# Designing a nanobody against a HicA family toxin

The surface this nanobody covers lies on a bacterial addiction module toxin of the HicA family. It combines several strands, a neighboring helix and a loop, offering exposed backbone, hydrophobic side chains and charges.

Target sequence: MKMISGKALCKILERNGWKLKRITGSHHIYTKEGVDAILCVPVYSNRDLPKGTLKSIMKDAELTEKDLEQ

Starting nanobody: DVQLVESGGGLVQPGGSLRLSCAASGRTVSDLTTGWFRQAPGKEREFVVAILRNGIALDAVSLEGRFTISRDNAKNTVYLQINSLRPEDTAVYYCASTDDGGGGSVRPLRGEYYWGQGTLVTVSS

The two are predicted to dock like this:
């Protein structure tokens, strides 16, 4: 699985209809109307997300590995 | 297994404050996402707030910041501070925990939770 930064994941989420609701420290909070999830994306410059964190967010955001490549 | 016991509910006046406690046993609370739900009479259970394993709180957008969650790892307890109480806050408040996901999200409706028994908060003038 290709690893990405929290910053890159935020852009992917926004392209997929997720709205940034709040930033708490380094954490960006996203929601999407009609989707039962509230996402917490850690953003540390261009540092890649931990693998477990990325997998969990993708599952709840209904993203595939293909979505990360765009 | 985790077992959750809520306490601190009661009768309060509008504008008042209340702190609910959720004592956890069987599991370390810092290894879980733990949150609070509420169910008013005749309504569906609704998400209030959760604290992720990393300590970040995720709240329901409509609550206007009146609900604050905190976690005391030494006491294995999660707290809900409710300020500026309104009659519409009257509900049974449930503590719930999940080890589902990687700790970067919460799913209020479809998440698989361990549930407490609930504690009643009544707000009346």
């Amino acid at each position: 699985m290709k690893m990405i930064s929290g910053k890159a994941l935020c852009k992917i989420l926004e392209r997929n209809g997720w709205k940034l609701k709040r930033i708490t420290g380094s954490h960006h909070i996203y929601t999407k109307e009609g989707v039962d999830a509230i996402l917490c994306v850690p953003v540390y410059s261009n540092r890649d997300l931990p693998k477990g964190t990325l997998k969990s967010i993708m599952k709840d955001a209904e993203l595939t590995e293909k979505d990360l490549e765009q | 297994d985790v077992q959750l016991v809520e306490s601190g509910g009661g009768l309060v006046q509008p504008g008042g404050s209340l702190r609910l406690s959720c004592a956890a046993s069987g599991r370390t609370v810092s290894d879980l996402t733990t949150g609070w739900f509420r169910q008013a009479p005749g309504k569906e259970r609704e998400f209030v707030v959760a604290i992720l394993r990393n300590g970040i709180a995720l709240d329901a957008v409509s609550l206007e910041g009146r609900f604050t969650i905190s976690r005391d790892n030494a006491k294995n307890t999660v707290y809900l501070q409710i300020n500026s109480l309104r009659p519409e806050d009257t509900a049974v408040y449930y503590c719930a925990s999940t080890d589902d996901g990687g700790g970067g999200s919460v799913r209020p409706l479809r998440g698989e939770y361990y549930w407490g028994q609930g504690t009643l908060v009544t707000v009346s003038s």

Numbering runs sequentially along each chain, with no antibody scheme. At the start, the binder's CDR2 lies over target Arg22, His27, Ile29, Ile38 and Cys40. Its CDR3 pairs with the target strand at Ile38 and Cys40, and reaches Asp36 in the loop and Ser56, Lys59 and Asp60 along the helix.

All structures and binding outcomes here are predictions from a modelled interface, not measurements. Each round makes swaps in the reference, the best design so far. Residues belong to the binder unless marked as the target's.

1. Problem: What does A57L/S105K, spanning CDR2 and CDR3, do to the starting design? Solution: It is predicted to diminish binding. Ala57 had a backbone hydrogen bond to target Arg22, while Ser105 nestled against target Leu39 and hydrogen-bonded to target Asp60. The variant cannot be placed reliably. Either larger side chain might crowd the interface, but their effects cannot be separated.

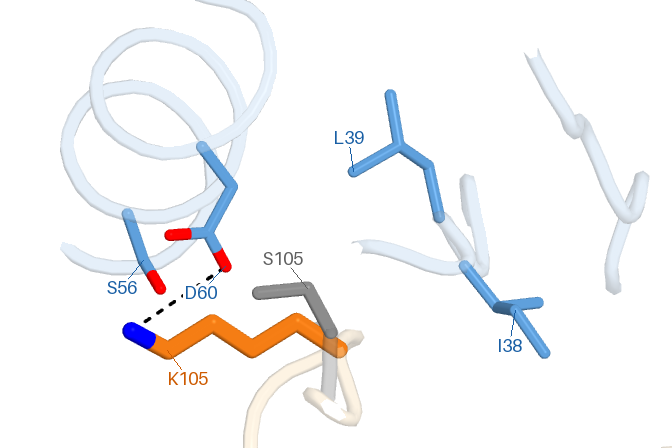
S105K is shown near target Ile38, Leu39, Ser56 and Asp60, with the old side chain gray, the new one orange and target residues blue. In every panel, a dashed line is a polar contact in that particular model; some don't hold up in repeat predictions, and the text doesn't count them.

2. Problem: How does L109N in CDR3 fare? Solution: The modelled interface holds about level, so the reference stays. Asparagine keeps leucine's backbone hydrogen bond and packing with target Asp36 and adds further hydrogen bonding to it. Arg110 also settles against that aspartate. The extra polar contact may merely repay the cost of displacing water.

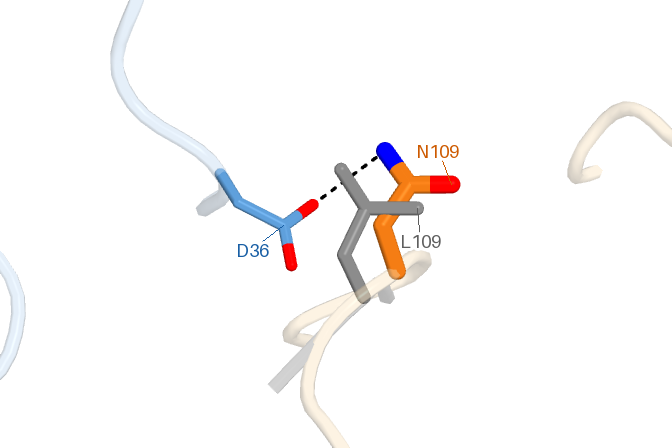
L109N is shown beside target Asp36.

3. Problem: What follows from D99E/G111Y, both in CDR3? Solution: The modelled interface improves, and this becomes the reference. Gly111 only grazed target Asp36, whereas tyrosine lies against target Asp60 and hydrogen-bonds to it. Position 99 makes no lasting contact as either acid. Backbone bonding to the helix shifts from Gly102 to Gly103, which reaches target Thr53 and Ser56. Leu58 trades target Ile29 for Cys40, which Leu52 releases. Tyrosine is a plausible contributor, though this round cannot apportion credit.

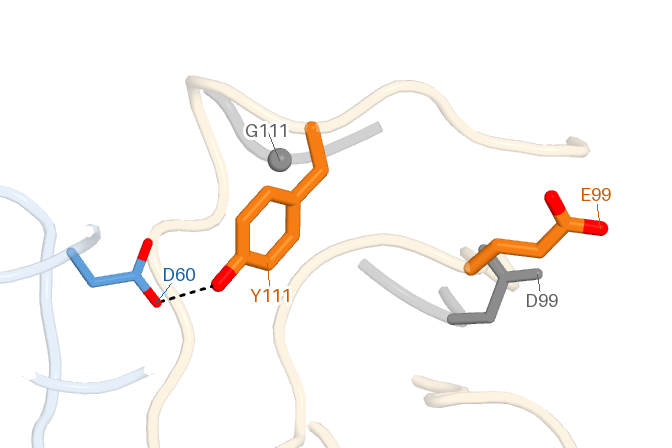
G111Y/D99E is shown with target Asp60.

4. Problem: What happens with Y111T? Solution: Predicted binding diminishes. Threonine has a hydroxyl too, but is apparently too short to reach target Asp60. Gly103 loses its bonds to the helix, and CDR2 returns to its starting contacts. Since Glu99 remains, the comparison supports a role for the tyrosine itself.

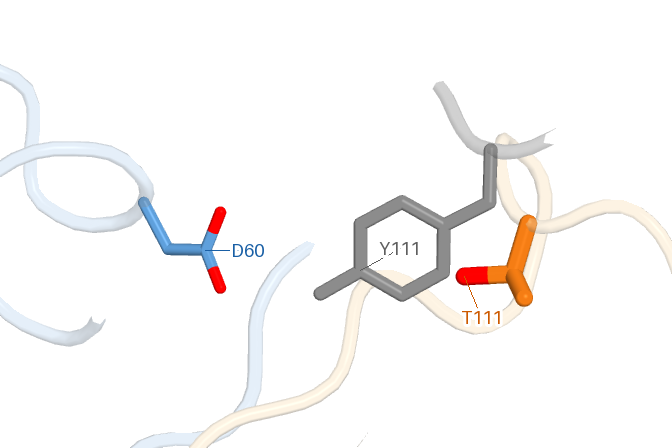
Y111T is shown with target Asp60.

5. Problem: How does CDR2 respond to A57T? Solution: The modelled interface deteriorates. Ala57 only brushes target Arg22 in the reference, and threonine yields no dependable pose. Branching near the backbone might disturb the loop, but the contacts do not explain the loss.

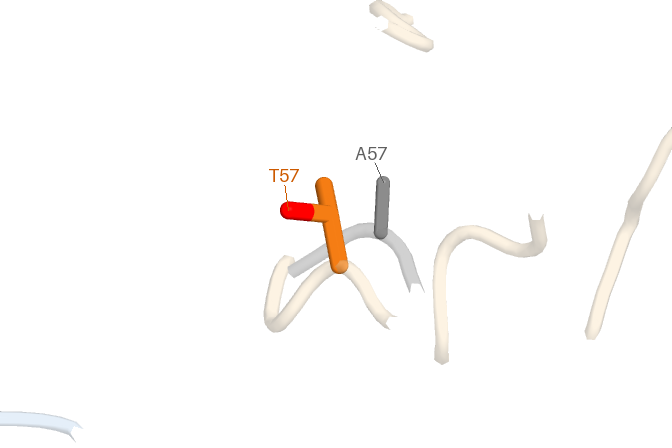
A57T is shown, with no target residue close enough to draw.

6. Problem: What is the effect of Y111R? Solution: It is predicted to diminish binding sharply. Arginine could in principle pair with target Asp60, yet the model finds no convincing placement. A flexible, charged chain seems a poor substitute for the rigid ring and hydroxyl that met this aspartate.

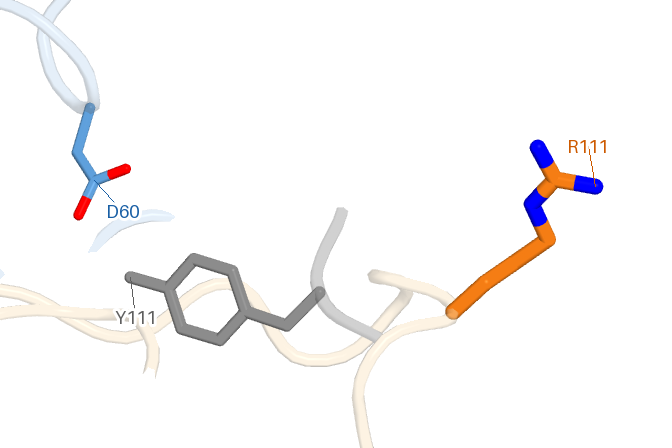
Y111R is laid onto the earlier design's pose, beside target Asp60.

7. Problem: What comes of S105Y/L109R in CDR3? Solution: The modelled interface deteriorates severely. Ser105 was tucked among target Leu39, Ile57 and Asp60, hydrogen-bonding to target Ser56 and Asp60, while Leu109 engaged target Asp36. The variant's pose is uncertain. A ring may overfill the serine's niche, though the arginine could also contribute.

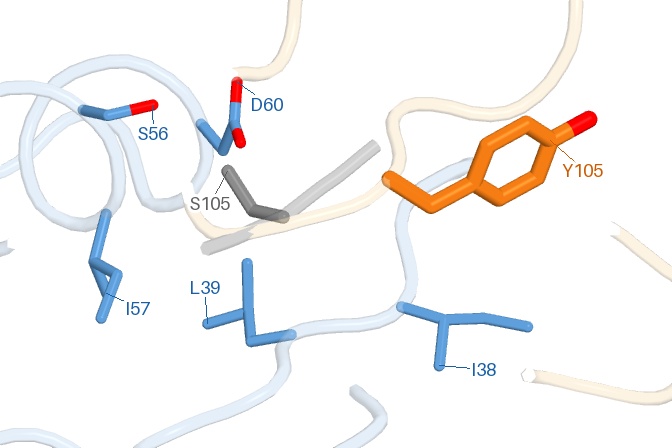
S105Y is shown among target Ile38, Leu39, Ser56, Ile57 and Asp60.

8. Problem: What does L58V do in CDR2? Solution: Binding is predicted to diminish. Leucine spans target Ile38 and Cys40, but the shorter valine reaches only Ile38. Gly103 loses its helix bonds and Ser105 leaves target Ile57. A salt bridge gained between Arg107 and target Asp60 apparently cannot make up for the looser fit.

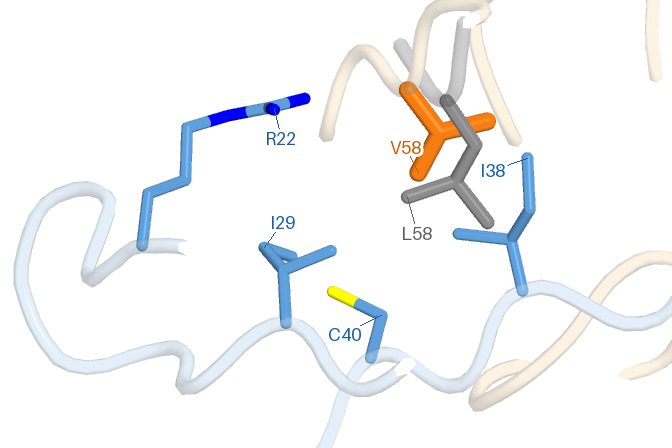
L58V is shown near target Arg22, Ile29, Ile38 and Cys40.

9. Problem: How does G102D in CDR3 turn out? Solution: The modelled interface deteriorates. Gly102 has only a faint contact with target Ser56, yet aspartate leaves the complex without a reliable pose. This glycine-rich stretch may need backbone angles that a side chain makes costly.

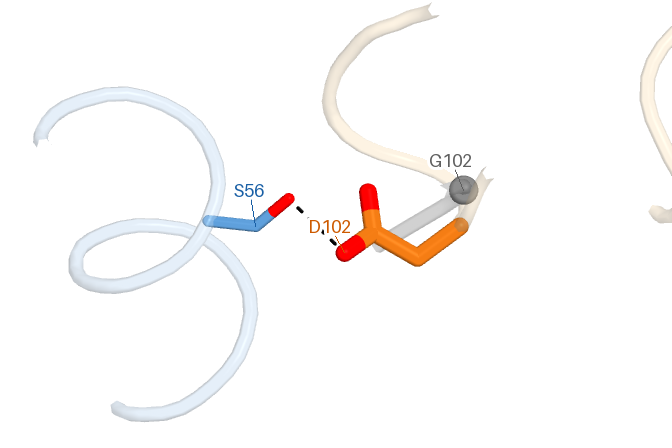
G102D is shown beside target Ser56.

10. Problem: What results from Y113W, late in CDR3? Solution: It is predicted to boost binding and becomes the reference. Neither ring makes a persistent target contact, and Gly103 even loses its bonds to target Thr53 and Ser56. The contacts do not account for the gain, although tryptophan might support the loop from within the nanobody.

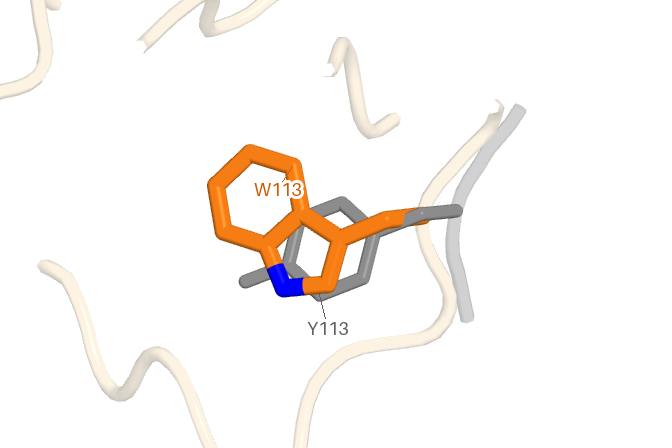
Y113W is shown, with no target residue near enough to draw.

11. Problem: What does S105Y do alone? Solution: Predicted binding diminishes steeply. Serine fitted against target Leu39 and hydrogen-bonded to target Asp60, while tyrosine gives no trustworthy pose. This swap is damaging without round 7's L109R, consistent with a tight space between strand and helix.

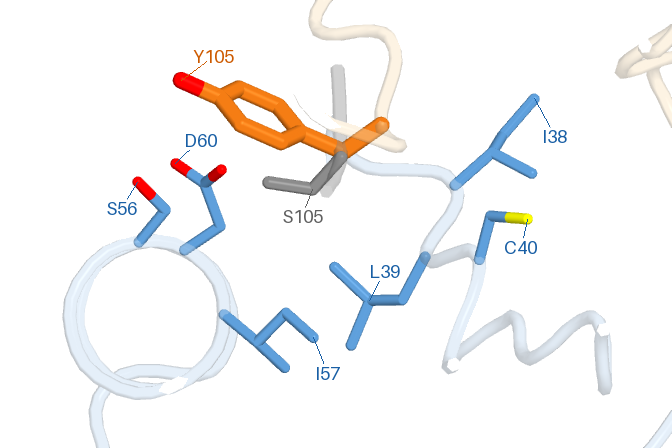
S105Y is shown among target Ile38, Leu39, Cys40, Ser56, Ile57 and Asp60.

12. Problem: Where does L109G lead? Solution: The modelled interface improves, and the swap is carried forward. Glycine gives up leucine's packing against target Asp36 but keeps the backbone hydrogen bond, and Gly103 regains target Thr53 and Ser56. Together with the neutral asparagine swap, this suggests that the backbone matters most here. Glycine's freedom may help the loop settle.

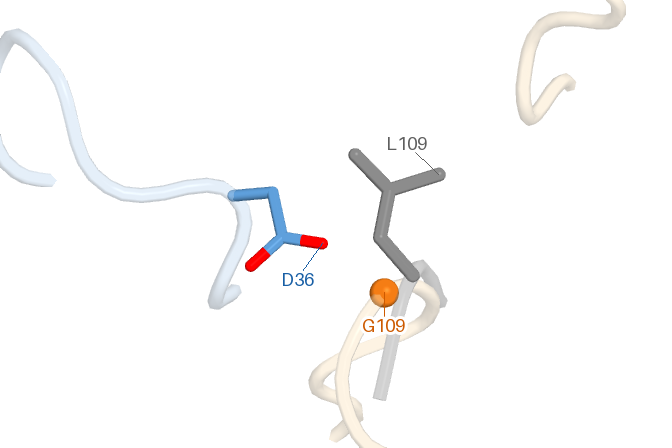
L109G is shown beside target Asp36.

13. Problem: How does L58W compare with the reference? Solution: It is predicted to diminish binding greatly. Tryptophan rests on target Ile38 as leucine did and gains no new partner, while Gly103 loses its hold on the helix. With valine also unfavorable, the site seems to select for leucine's size and shape.

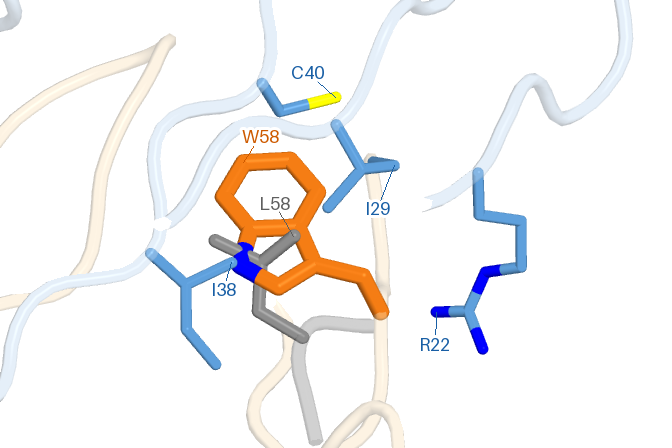
L58W is shown near target Arg22, Ile29, Ile38 and Cys40.

14. Problem: What is the outcome of S105D? Solution: The modelled interface deteriorates badly, and no pose is secure. Serine's hydroxyl suited a niche where it bonded to target Ser56 and Asp60. Aspartate would put a negative charge beside Asp60 and the hydrophobic target Leu39 and Ile57, so charge as well as bulk is probably unwelcome.

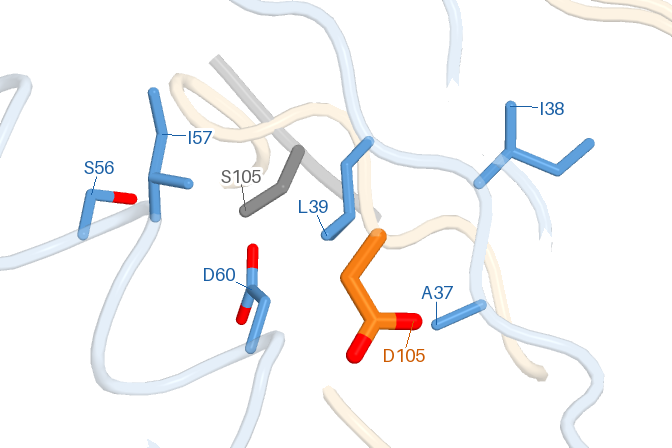
S105D is shown among target Ala37, Ile38, Leu39, Ser56, Ile57 and Asp60.

15. Problem: What does D59L/R110L, in CDR2 and CDR3, change? Solution: Predicted binding is essentially unchanged, and the reference stands. Asp59 loses its salt bridge to target Arg22, and Arg110 loses its bridge to target Glu62. The leucines merely skim target Ile38 and Asp60, respectively. These bridges may be worth little in water, though opposing effects could be hidden in the pair.

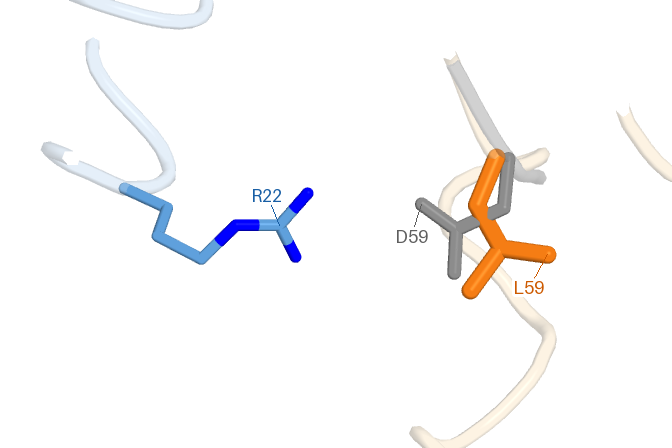
D59L is shown beside target Arg22.

16. Problem: How does R107H/P108K in CDR3 perform? Solution: The modelled interface deteriorates markedly. Arg107 formed salt bridges with target Asp36 and Glu62 and bonded to the backbone of target Asp60. Histidine, shorter and mostly neutral, retains only packing. Lys108 keeps proline's contact with target Asp36 and adds a backbone hydrogen bond. Gly101 reaches target Ser56, but Gly103 lets go of the helix. Losing either arginine's charge or proline's rigidity could be responsible.

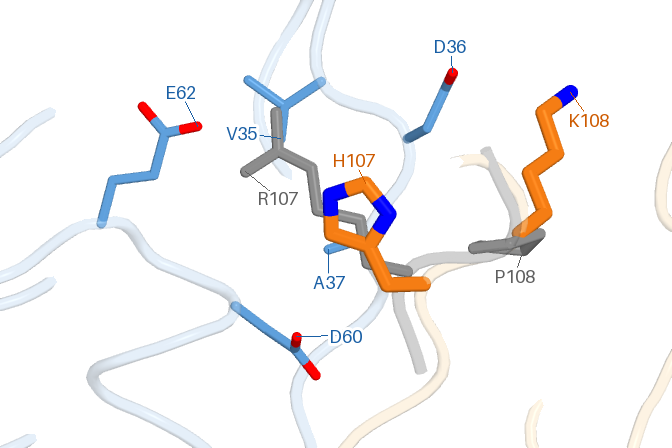
R107H/P108K is shown near target Val35, Asp36, Ala37, Asp60 and Glu62.

17. Problem: What happens when Y111G restores the starting residue? Solution: Binding is predicted to diminish a great deal. The packing and hydrogen bond that tyrosine made with target Asp60 vanish, along with Gly103's helix bonds and Ser105's bond to the backbone of target Ser56. Renewed CDR2 contacts do not compensate. This isolates the tyrosine's value and suggests that it steadies CDR3 against the helix.

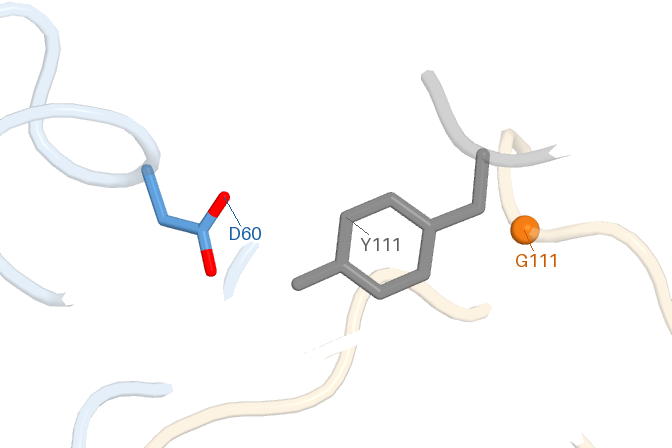
Y111G is shown with target Asp60.

18. Problem: What does R107K do on its own? Solution: The modelled interface suffers a large deterioration. Lysine keeps the salt bridge to target Glu62 and the bond to target Asp60's backbone, but loses the bridge to target Asp36. Gly103 again releases the helix as Gly101 meets target Ser56. Positive charge alone appears insufficient, probably because arginine's broad guanidinium group can span both acids.

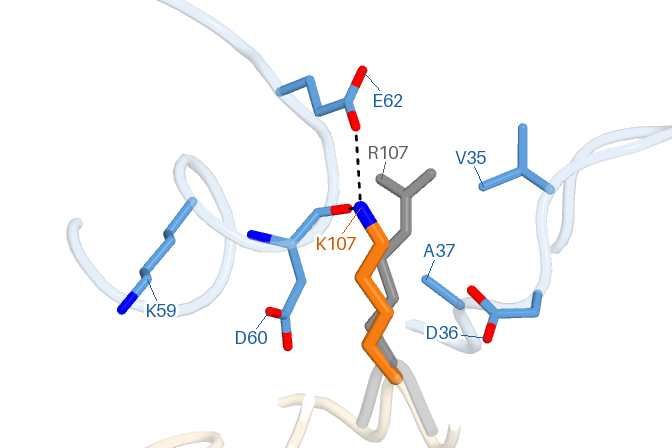
R107K is shown near target Val35, Asp36, Ala37, Lys59, Asp60 and Glu62.

19. Problem: What follows from G102T? Solution: It is predicted to diminish binding. Threonine, like glycine, hardly meets target Ser56. Arg107 gains packing against target Glu62, but Ser105 loses a hydrogen bond to target Ser56. As with aspartate, a side chain here may distort the loop while offering little in return.

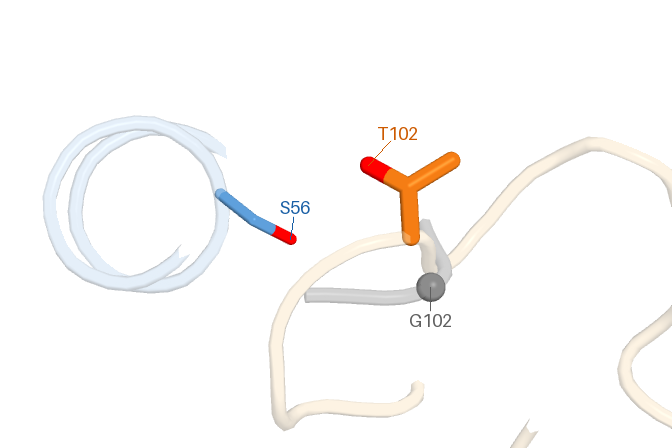
G102T is shown beside target Ser56.

The best design overall is the reference from round 12, carrying D99E/L109G/G111Y/Y113W. Its modelled interface is confident and greatly improved over the start.

Final nanobody: DVQLVESGGGLVQPGGSLRLSCAASGRTVSDLTTGWFRQAPGKEREFVVAILRNGIALDAVSLEGRFTISRDNAKNTVYLQINSLRPEDTAVYYCASTEDGGGGSVRPGRYEWYWGQGTLVTVSS

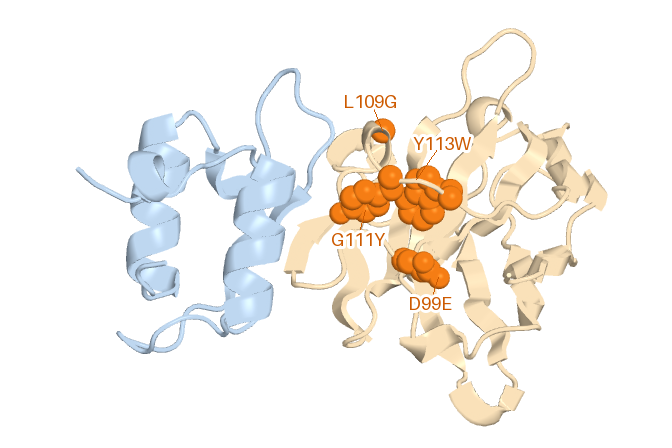
The whole final complex shows the target in pale blue and the binder in pale orange, with side chains that differ from the start as orange spheres.

The predictions favor a CDR3 that pairs with the target strand, through the backbones of Gly104 and Val106 against target Cys40 and Ile38, while Gly103 meets target Thr53 and Ser56. Between strand and helix, they favor a small, neutral hydroxyl side chain, Ser105. The target's acidic patch is best served by Arg107 spanning Asp36 and Glu62, and by Tyr111 offering a ring and a hydroxyl to target Asp60. Target Ile38 takes hydrophobic cover from framework Phe47, Val106 and the medium-sized Leu58, while Ile56 covers target His27 and Cys40.

Glycine is favored at binder positions 102 and 109, alanine at 57 and, for reasons the contacts leave open, tryptophan at 113. The value of Glu99 is unresolved, and the salt bridges from Asp59 and Arg110 appear dispensable when replaced together. The predictions argue against bulk or charge at 105, a smaller or much larger residue at 58, a side chain at 102, and trading away Arg107 or Tyr111, even for a residue with the same charge or a hydroxyl of its own.